Substitutions in a nanobody directed at formate dehydrogenase

The target is formate dehydrogenase from Gammaproteobacteria.

Target sequence: MRTAEQQLIHMVNQISENNQHGGFDKAAEITSVHLQKFWARSMKKDIVAYLASDGTELSEISKAAVKQL

Starting nanobody, numbered sequentially: QVQLVESGGGMVQPGGSLRLSCAASGFIFSYSAMAWVRRAPGKGPEWVSTIEAEGETTYYADSVKGRFTISRDNAKNTLYLQMNSLKPEDTALYYCARFLGFLPGPGGVNADYWGQGTQVTVSS

Predicted complex (target, then binder):
């Protein structure tokens, strides 16, 4: 079973991977809009904190999406 | 092992009501946006409704707005769909899914976990 942090990382990477056919910038935008609309405020705070401290398990599209939060 | 188990389907007359449930296990339910997706006979999947992780914001397809209400109980790991004013065109197999967004193409829903579905039949 994934930890809470690992689940957030897995989910955002899956969202971004499934949207990459329209190109990097569009994928990042779609992913960021998803996080804004569907993730709880605490989840958004946690993934932003993860990016600021480590970030290494986020895909490049996911990093770009999280930066737009 | 991830499980999503839908229940509450059945046969009702037009104008009737049903309440669907989806019992979830094997993942952090409270971290997951969830959706109902339906598949009518001879048709592809149709997105019905989505609820964000905390249950504060809900979204509906135009065809069900005002008649269906999605809700969740995170303490019980359960997703619900209250269906009122049912019509024959609501007849379908209803799936519970962990919602990751929309995709182009057939099905149109990005989801990584799906249930087996519960049948809803609306006829006179």
């Amino acid at each position: 079973m994934r930890t809470a942090e690992q689940q957030l990382i897995h989910m955002v990477n899956q969202i971004s991977e499934n949207n990459q056919h329209g190109g990097f910038d569009k994928a990042a935008e779609i992913t960021s809009v998803h996080l804004q609309k569907f993730w709880a405020r605490s989840m958004k705070k946690d993934i932003v904190a993860y990016l600021a401290s480590d970030g290494t398990e986020l895909s490049e599209i996911s990093k770009a999406a999280v930066k737009q939060l | 092992q991830v499980q999503l188990v839908e229940s509450g389907g059945g046969m009702v007359q037009p104008g009737g009501s049903l309440r669907l449930s989806c019992a979830a296990s094997g993942f952090i339910f409270s971290y997951s946006a969830m959706a109902w997706v339906r598949r009518a006979p001879g048709k592809g999947p149709e997105w019905v409704s989505t609820i964000e992780a905390e249950g504060e914001t809900t979204y509906y397809a135009d065809s069900v707005k005002g008649r269906f209400t999605i809700s969740r109980d995170n303490a019980k790991n359960t997703l619900y769909l209250q269906m009122n004013s049912l019509k024959p065109e609501d007849t379908a197999l209803y799936y519970c899914a962990r919602f990751l967004g929309f995709l182009p193409g057939p099905g149109g829903v990005n989801a990584d976990y799906w249930g087996q579905g519960t049948q809803v039949t609306v006829s006179s």

All structures and changes in binding are computed, not measured.

1. The starting design is the first template. G101T replaces a CDR3 glycine that only grazes target H34. On the prediction, this substitution is a loser for binding. No reliable bound arrangement emerges, perhaps because the loop needs the flexibility or small size of glycine.

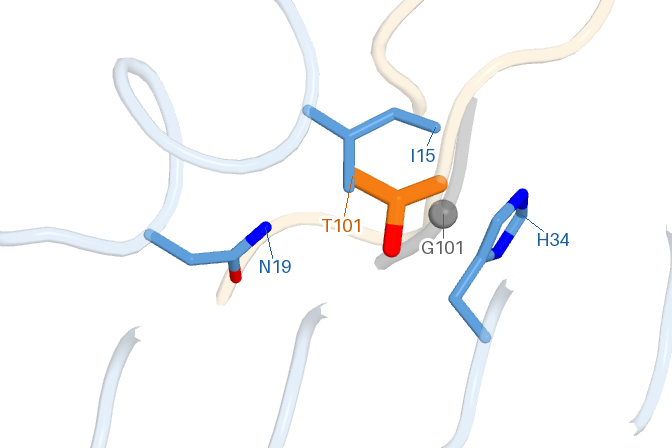
G101T near target I15, N19 and H34, with the old side chain gray, the new one orange and target residues blue. These views use one predicted model apiece and draw its polar contacts as dashes; the description keeps to bonds found in a majority of the models.

2. N110L replaces a CDR3 asparagine that lies against target N18 and hydrogen-bonds to it. The variant is predicted to engage the target more strongly than the template does, and takes its place. Leucine keeps the packing without the bond, suggesting that shape matters more here than a polar pairing. Changes elsewhere may contribute: binder Y31 and S32 gain hydrogen bonds to target D46 and Q7 respectively, although binder P104 leaves target H21.

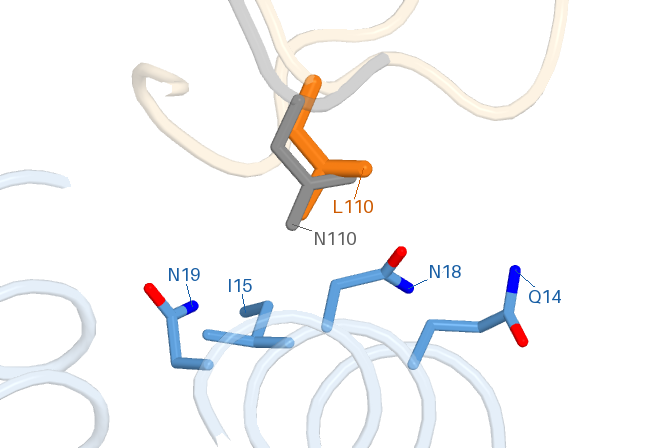
N110L beside target Q14, I15, N18 and N19.

3. Y31F+S32Y+A53V alters two loops. In CDR1, Y31 touches target A4, L8 and M43 and bonds to D46, while S32 bonds to target Q7; in CDR2, A53 shares a backbone hydrogen bond with target F38. Following these substitutions, the nanobody is expected to bind more strongly, and all three are carried forward. F31 loses the D46 bond but adds target Q7 and M11. Y32 and V53 keep their predecessors' bonds, the former adding target M11 and the latter W39, A40 and M43. Binder D112 gains a bond to target Q14, while binder I28 loses its contacts. Broader nonpolar packing probably explains the gain, though no single substitution can be credited.

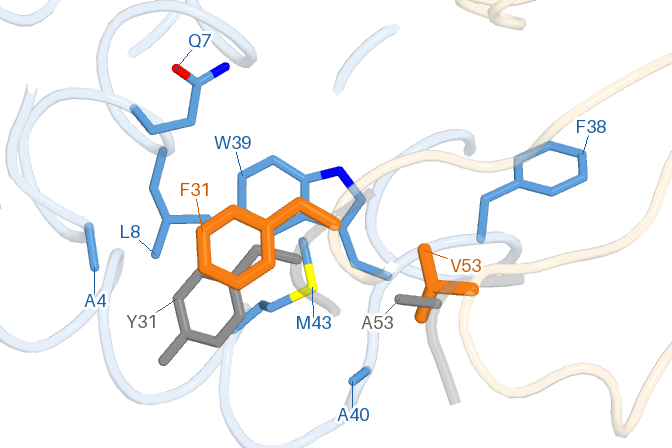
Y31F and A53V among target A4, Q7, L8, F38, W39, A40 and M43.

4. F31M+L100Q replaces the ring contacting target A4, Q7, L8, M11 and M43, and a CDR3 leucine that rests on target Q14 and I15 and bonds through its backbone to H34. The pair is computed to be about neutral and is not kept. M31 retains every contact except A4, while Q100 exchanges the leucine's contacts for hydrogen bonds to target N18 and N19. New polar interactions may offset the lost packing.

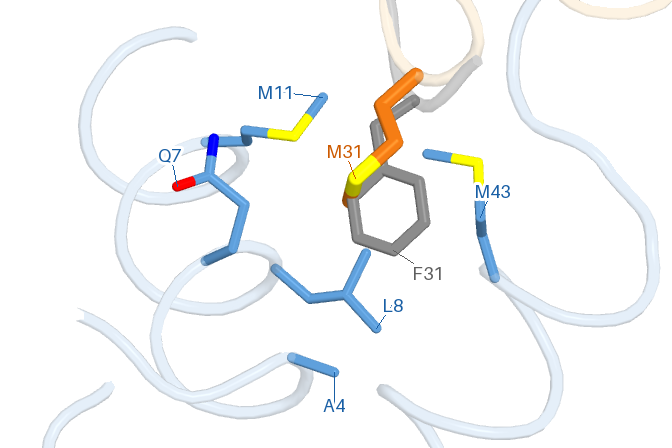
F31M among target A4, Q7, L8, M11 and M43.

5. E52I+V53K+F102L changes CDR2 residues E52, against target F38, and V53, bonded to F38 and touching W39, A40 and M43, along with F102 in CDR3, which brushes target N19. The modelled variant engages the target far less strongly than the template and is dropped. It has no dependable pose. A lysine charge on a nonpolar patch is a plausible cause, but is not tested alone.

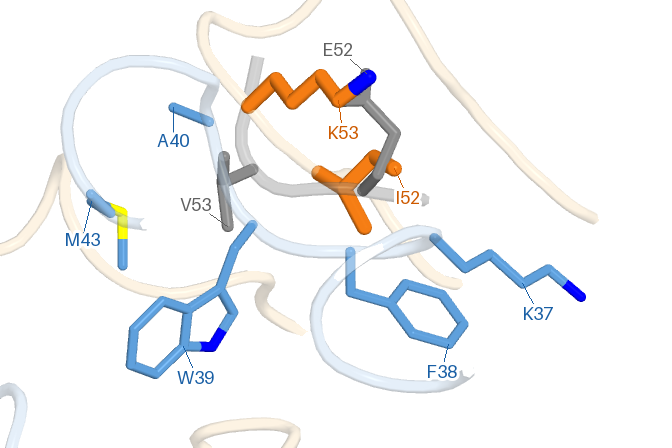
V53K and E52I near target F38, W39, A40 and M43.

6. E52H+L110Y replaces the glutamate against target F38 and the leucine against target N18. Following this pair, predicted binding is far stronger, and the variant becomes the template. H52 contacts both target F38 and W39 and hydrogen-bonds to the W39 backbone. Y110 stays against N18, while binder L100 loses its bond to target H34. Histidine probably suits these aromatic neighbours better than a carboxylate does, although tyrosine may share the credit.

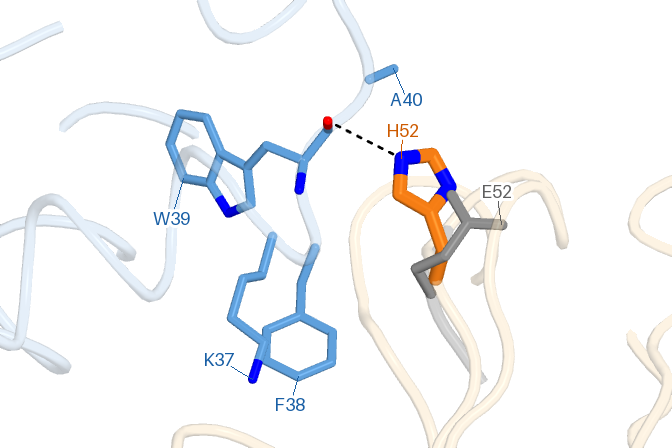
E52H beside target K37, F38, W39 and A40.

7. H52W enlarges the ring that touches target F38 and W39 and bonds to the latter's backbone. It is a heavy loser for predicted binding, so histidine stays. The nanobody cannot be placed with confidence; the indole may be too large to fit while preserving that bond.

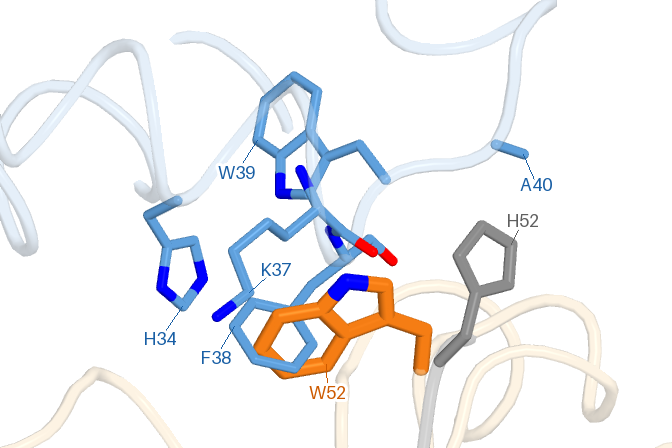
H52W laid onto the template's pose, near target H34, F38 and W39.

8. Y32F removes the hydroxyl from a residue that bonds to target Q7 and touches M11. The variant is expected to engage the target about as strongly as the template, which is retained. F32 lies against both residues, while binder F31 loses target M11. The ring therefore seems more important than the hydrogen bond.

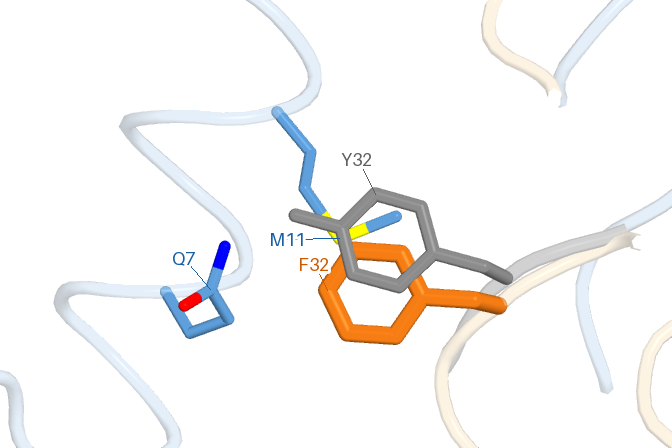
Y32F beside target Q7 and M11.

9. I51V+L100N+Y110W changes a CDR2 isoleucine that skims target F38, the leucine on target Q14 and I15, and the tyrosine on target N18. With these substitutions, computed binding is far weaker, and none is kept. No credible complex results. A short polar residue at 100 or excess bulk at 110 could be responsible, but the effects cannot be separated.

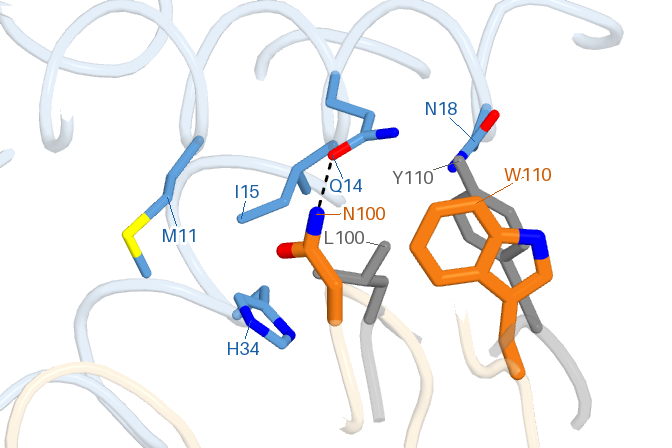
L100N and Y110W near target Q14, I15, N18 and H34.

10. F31P+P104Y replaces the ring spanning target A4, Q7, L8, M11 and M43, and a CDR3 proline that touches target H21 in the current template. The prediction makes this pair a loser by a wide margin, and it is discarded. Its placement is uncertain. Proline cannot cover the same surface as phenylalanine, and adding or removing one may reshape either loop.

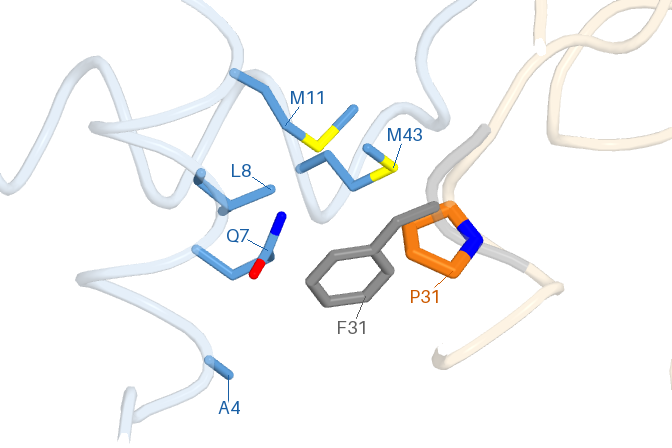
F31P laid onto the template's pose, among target A4, Q7, L8, M11 and M43.

11. E54Y replaces a CDR2 glutamate resting on target A40. The variant is predicted to engage the target far less strongly than the template, so glutamate remains. No trustworthy pose is found, and the modest original contact does not explain so large a loss.

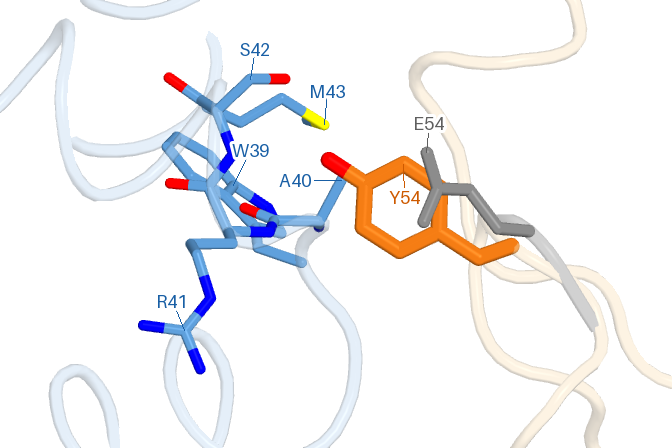
E54Y laid onto the template's pose, near target A40, R41 and S42.

12. L100F puts a ring in place of the leucine against target Q14 and I15. Following this substitution, the nanobody is expected to bind far more weakly, and leucine is retained. The model settles on no clear complex. A rigid, flat side chain may match this helical surface less well than leucine does.

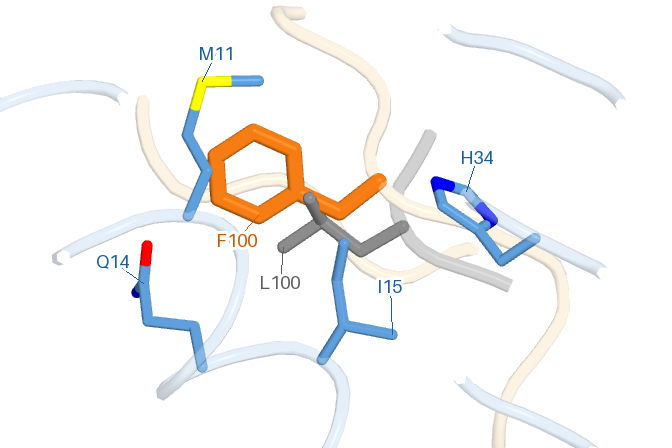
L100F among target M11, Q14, I15 and H34.

13. L103S replaces a CDR3 leucine in marginal contact with target N18. It is a predicted winner for binding and enters the template. Serine makes no persistent target contact, so the contacts do not explain the gain. A small polar residue may simply suit a position that buries little against the target.

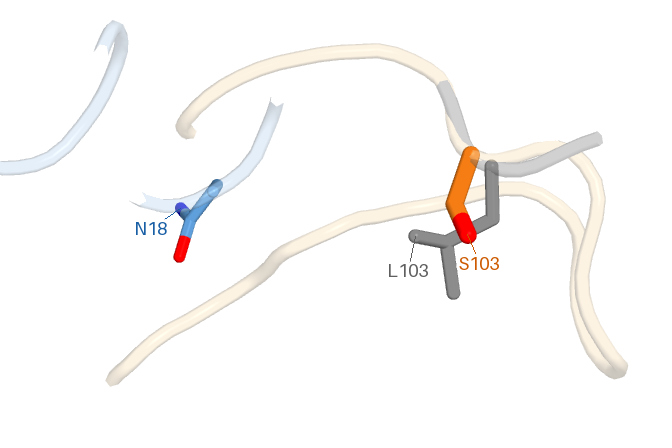
L103S near target N18.

14. F31R+L100Y+Y110W replaces the ring on target A4, Q7, L8, M11 and M43, the leucine on target Q14 and I15, and the tyrosine that touches target N18 and now bonds to its backbone. The modelled variant engages the target far less strongly than the template and is set aside. Its binding mode is unresolved. Charge in a largely nonpolar site and added bulk in CDR3 may both contribute.

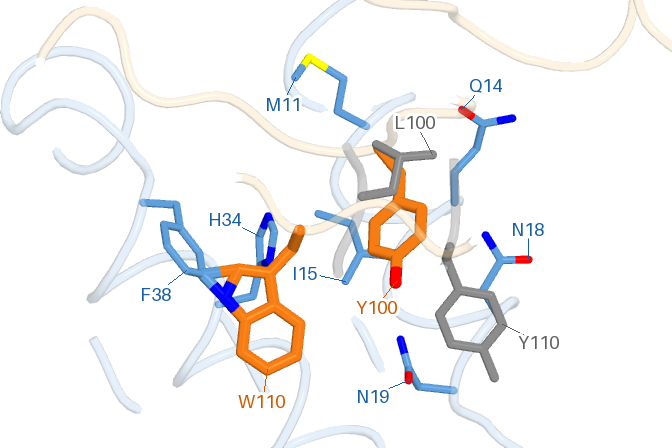
L100Y and Y110W near target M11, Q14, I15 and N18.

15. F31Y+Y32S+L100Y restores the starting CDR1, replacing rings that together cover target A4, Q7, L8, M11 and M43, and changes the leucine on target Q14 and I15. After these substitutions, predicted binding is weaker, and the template stands. Y31 loses target Q7 and M11, which S32 scarcely reaches, whereas Y100 keeps the leucine's contacts and adds M11. Binder I28 regains target A4 and Q7, but binder V53 loses its packing against target F38, and binder D112 its bond to target Q14. A ring can thus be accommodated at 100 in this setting, and thinner CDR1 packing plausibly contributes to the loss.

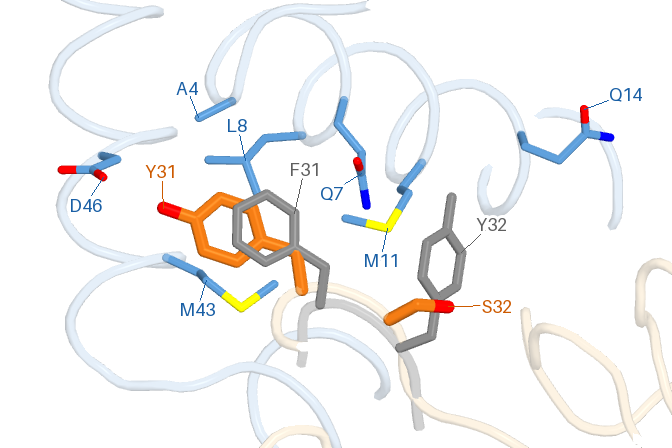
F31Y and Y32S among target A4, Q7, L8, M11, M43 and D46.

16. F31W enlarges the ring lying against target A4, Q7, L8, M11 and M43. It is computed to be a severe loser and is not adopted. Tryptophan keeps A4, Q7 and M43 but loses L8 and M11, and binder V53 no longer packs against target F38. The larger ring probably seats less deeply and disturbs CDR2 as well.

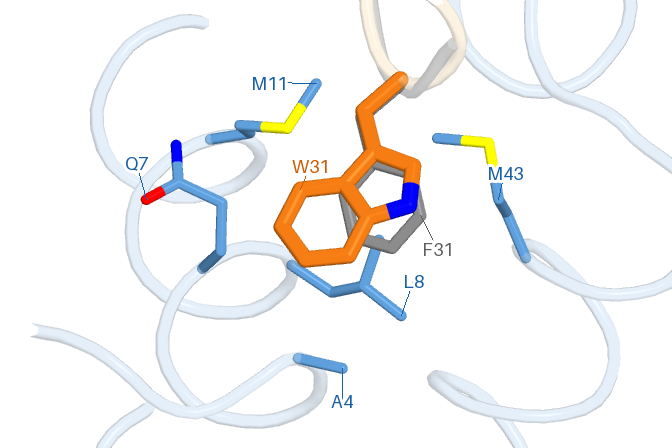
F31W among target A4, Q7, L8, M11 and M43.

17. Y32L replaces the tyrosine that bonds to target Q7 and rests on M11. The variant is expected to engage the target far less strongly than the template, so tyrosine stays. No well-defined complex is obtained. Since phenylalanine is tolerated here, the likely cause is loss of the ring's reach and flat face rather than of the hydroxyl.

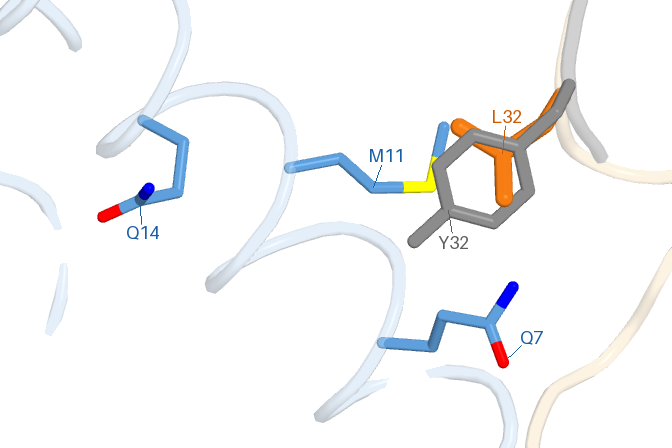
Y32L beside target Q7, M11 and Q14.

The best design overall is variant 13, which carries Y31F+S32Y+E52H+A53V+L103S+N110Y relative to the start. It is predicted to bind far more strongly than the starting nanobody, with a confidently modelled interface.

Final sequence: QVQLVESGGGMVQPGGSLRLSCAASGFIFSFYAMAWVRRAPGKGPEWVSTIHVEGETTYYADSVKGRFTISRDNAKNTLYLQMNSLKPEDTALYYCARFLGFSPGPGGVYADYWGQGTQVTVSS

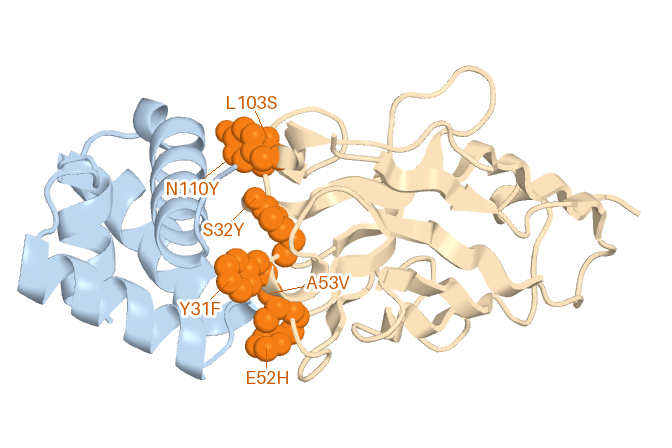
The final complex, with the target pale blue, the binder pale orange and side chains that differ from the start as orange spheres.

The predictions favor closely fitted packing from all three loops. In CDR1, they favor phenylalanine at 31 against target A4, Q7, L8, M11 and M43, with methionine tolerated in one combination, and tyrosine or phenylalanine at 32 over target Q7 and M11. In CDR2, the preferred combination has histidine at 52 and a compact nonpolar valine at 53, bonding to the backbone of target W39 and F38 respectively, with glutamate retained at 54. Binder A33, T50, Y59 and F99 also surround target F38, though none is varied. In CDR3, the favored design has leucine at 100 on target Q14 and I15, glycine at 101, serine at 103 and tyrosine at 110 on target N18, while D112 bonds to target Q14.

The predictions disfavor tryptophan at 31 or 52, leucine at 32, tyrosine at 54, phenylalanine at 100 and threonine at 101. Positive charge at 31 or 53, proline at 31 and tryptophan at 110 are also suspect, although each appears only alongside other substitutions.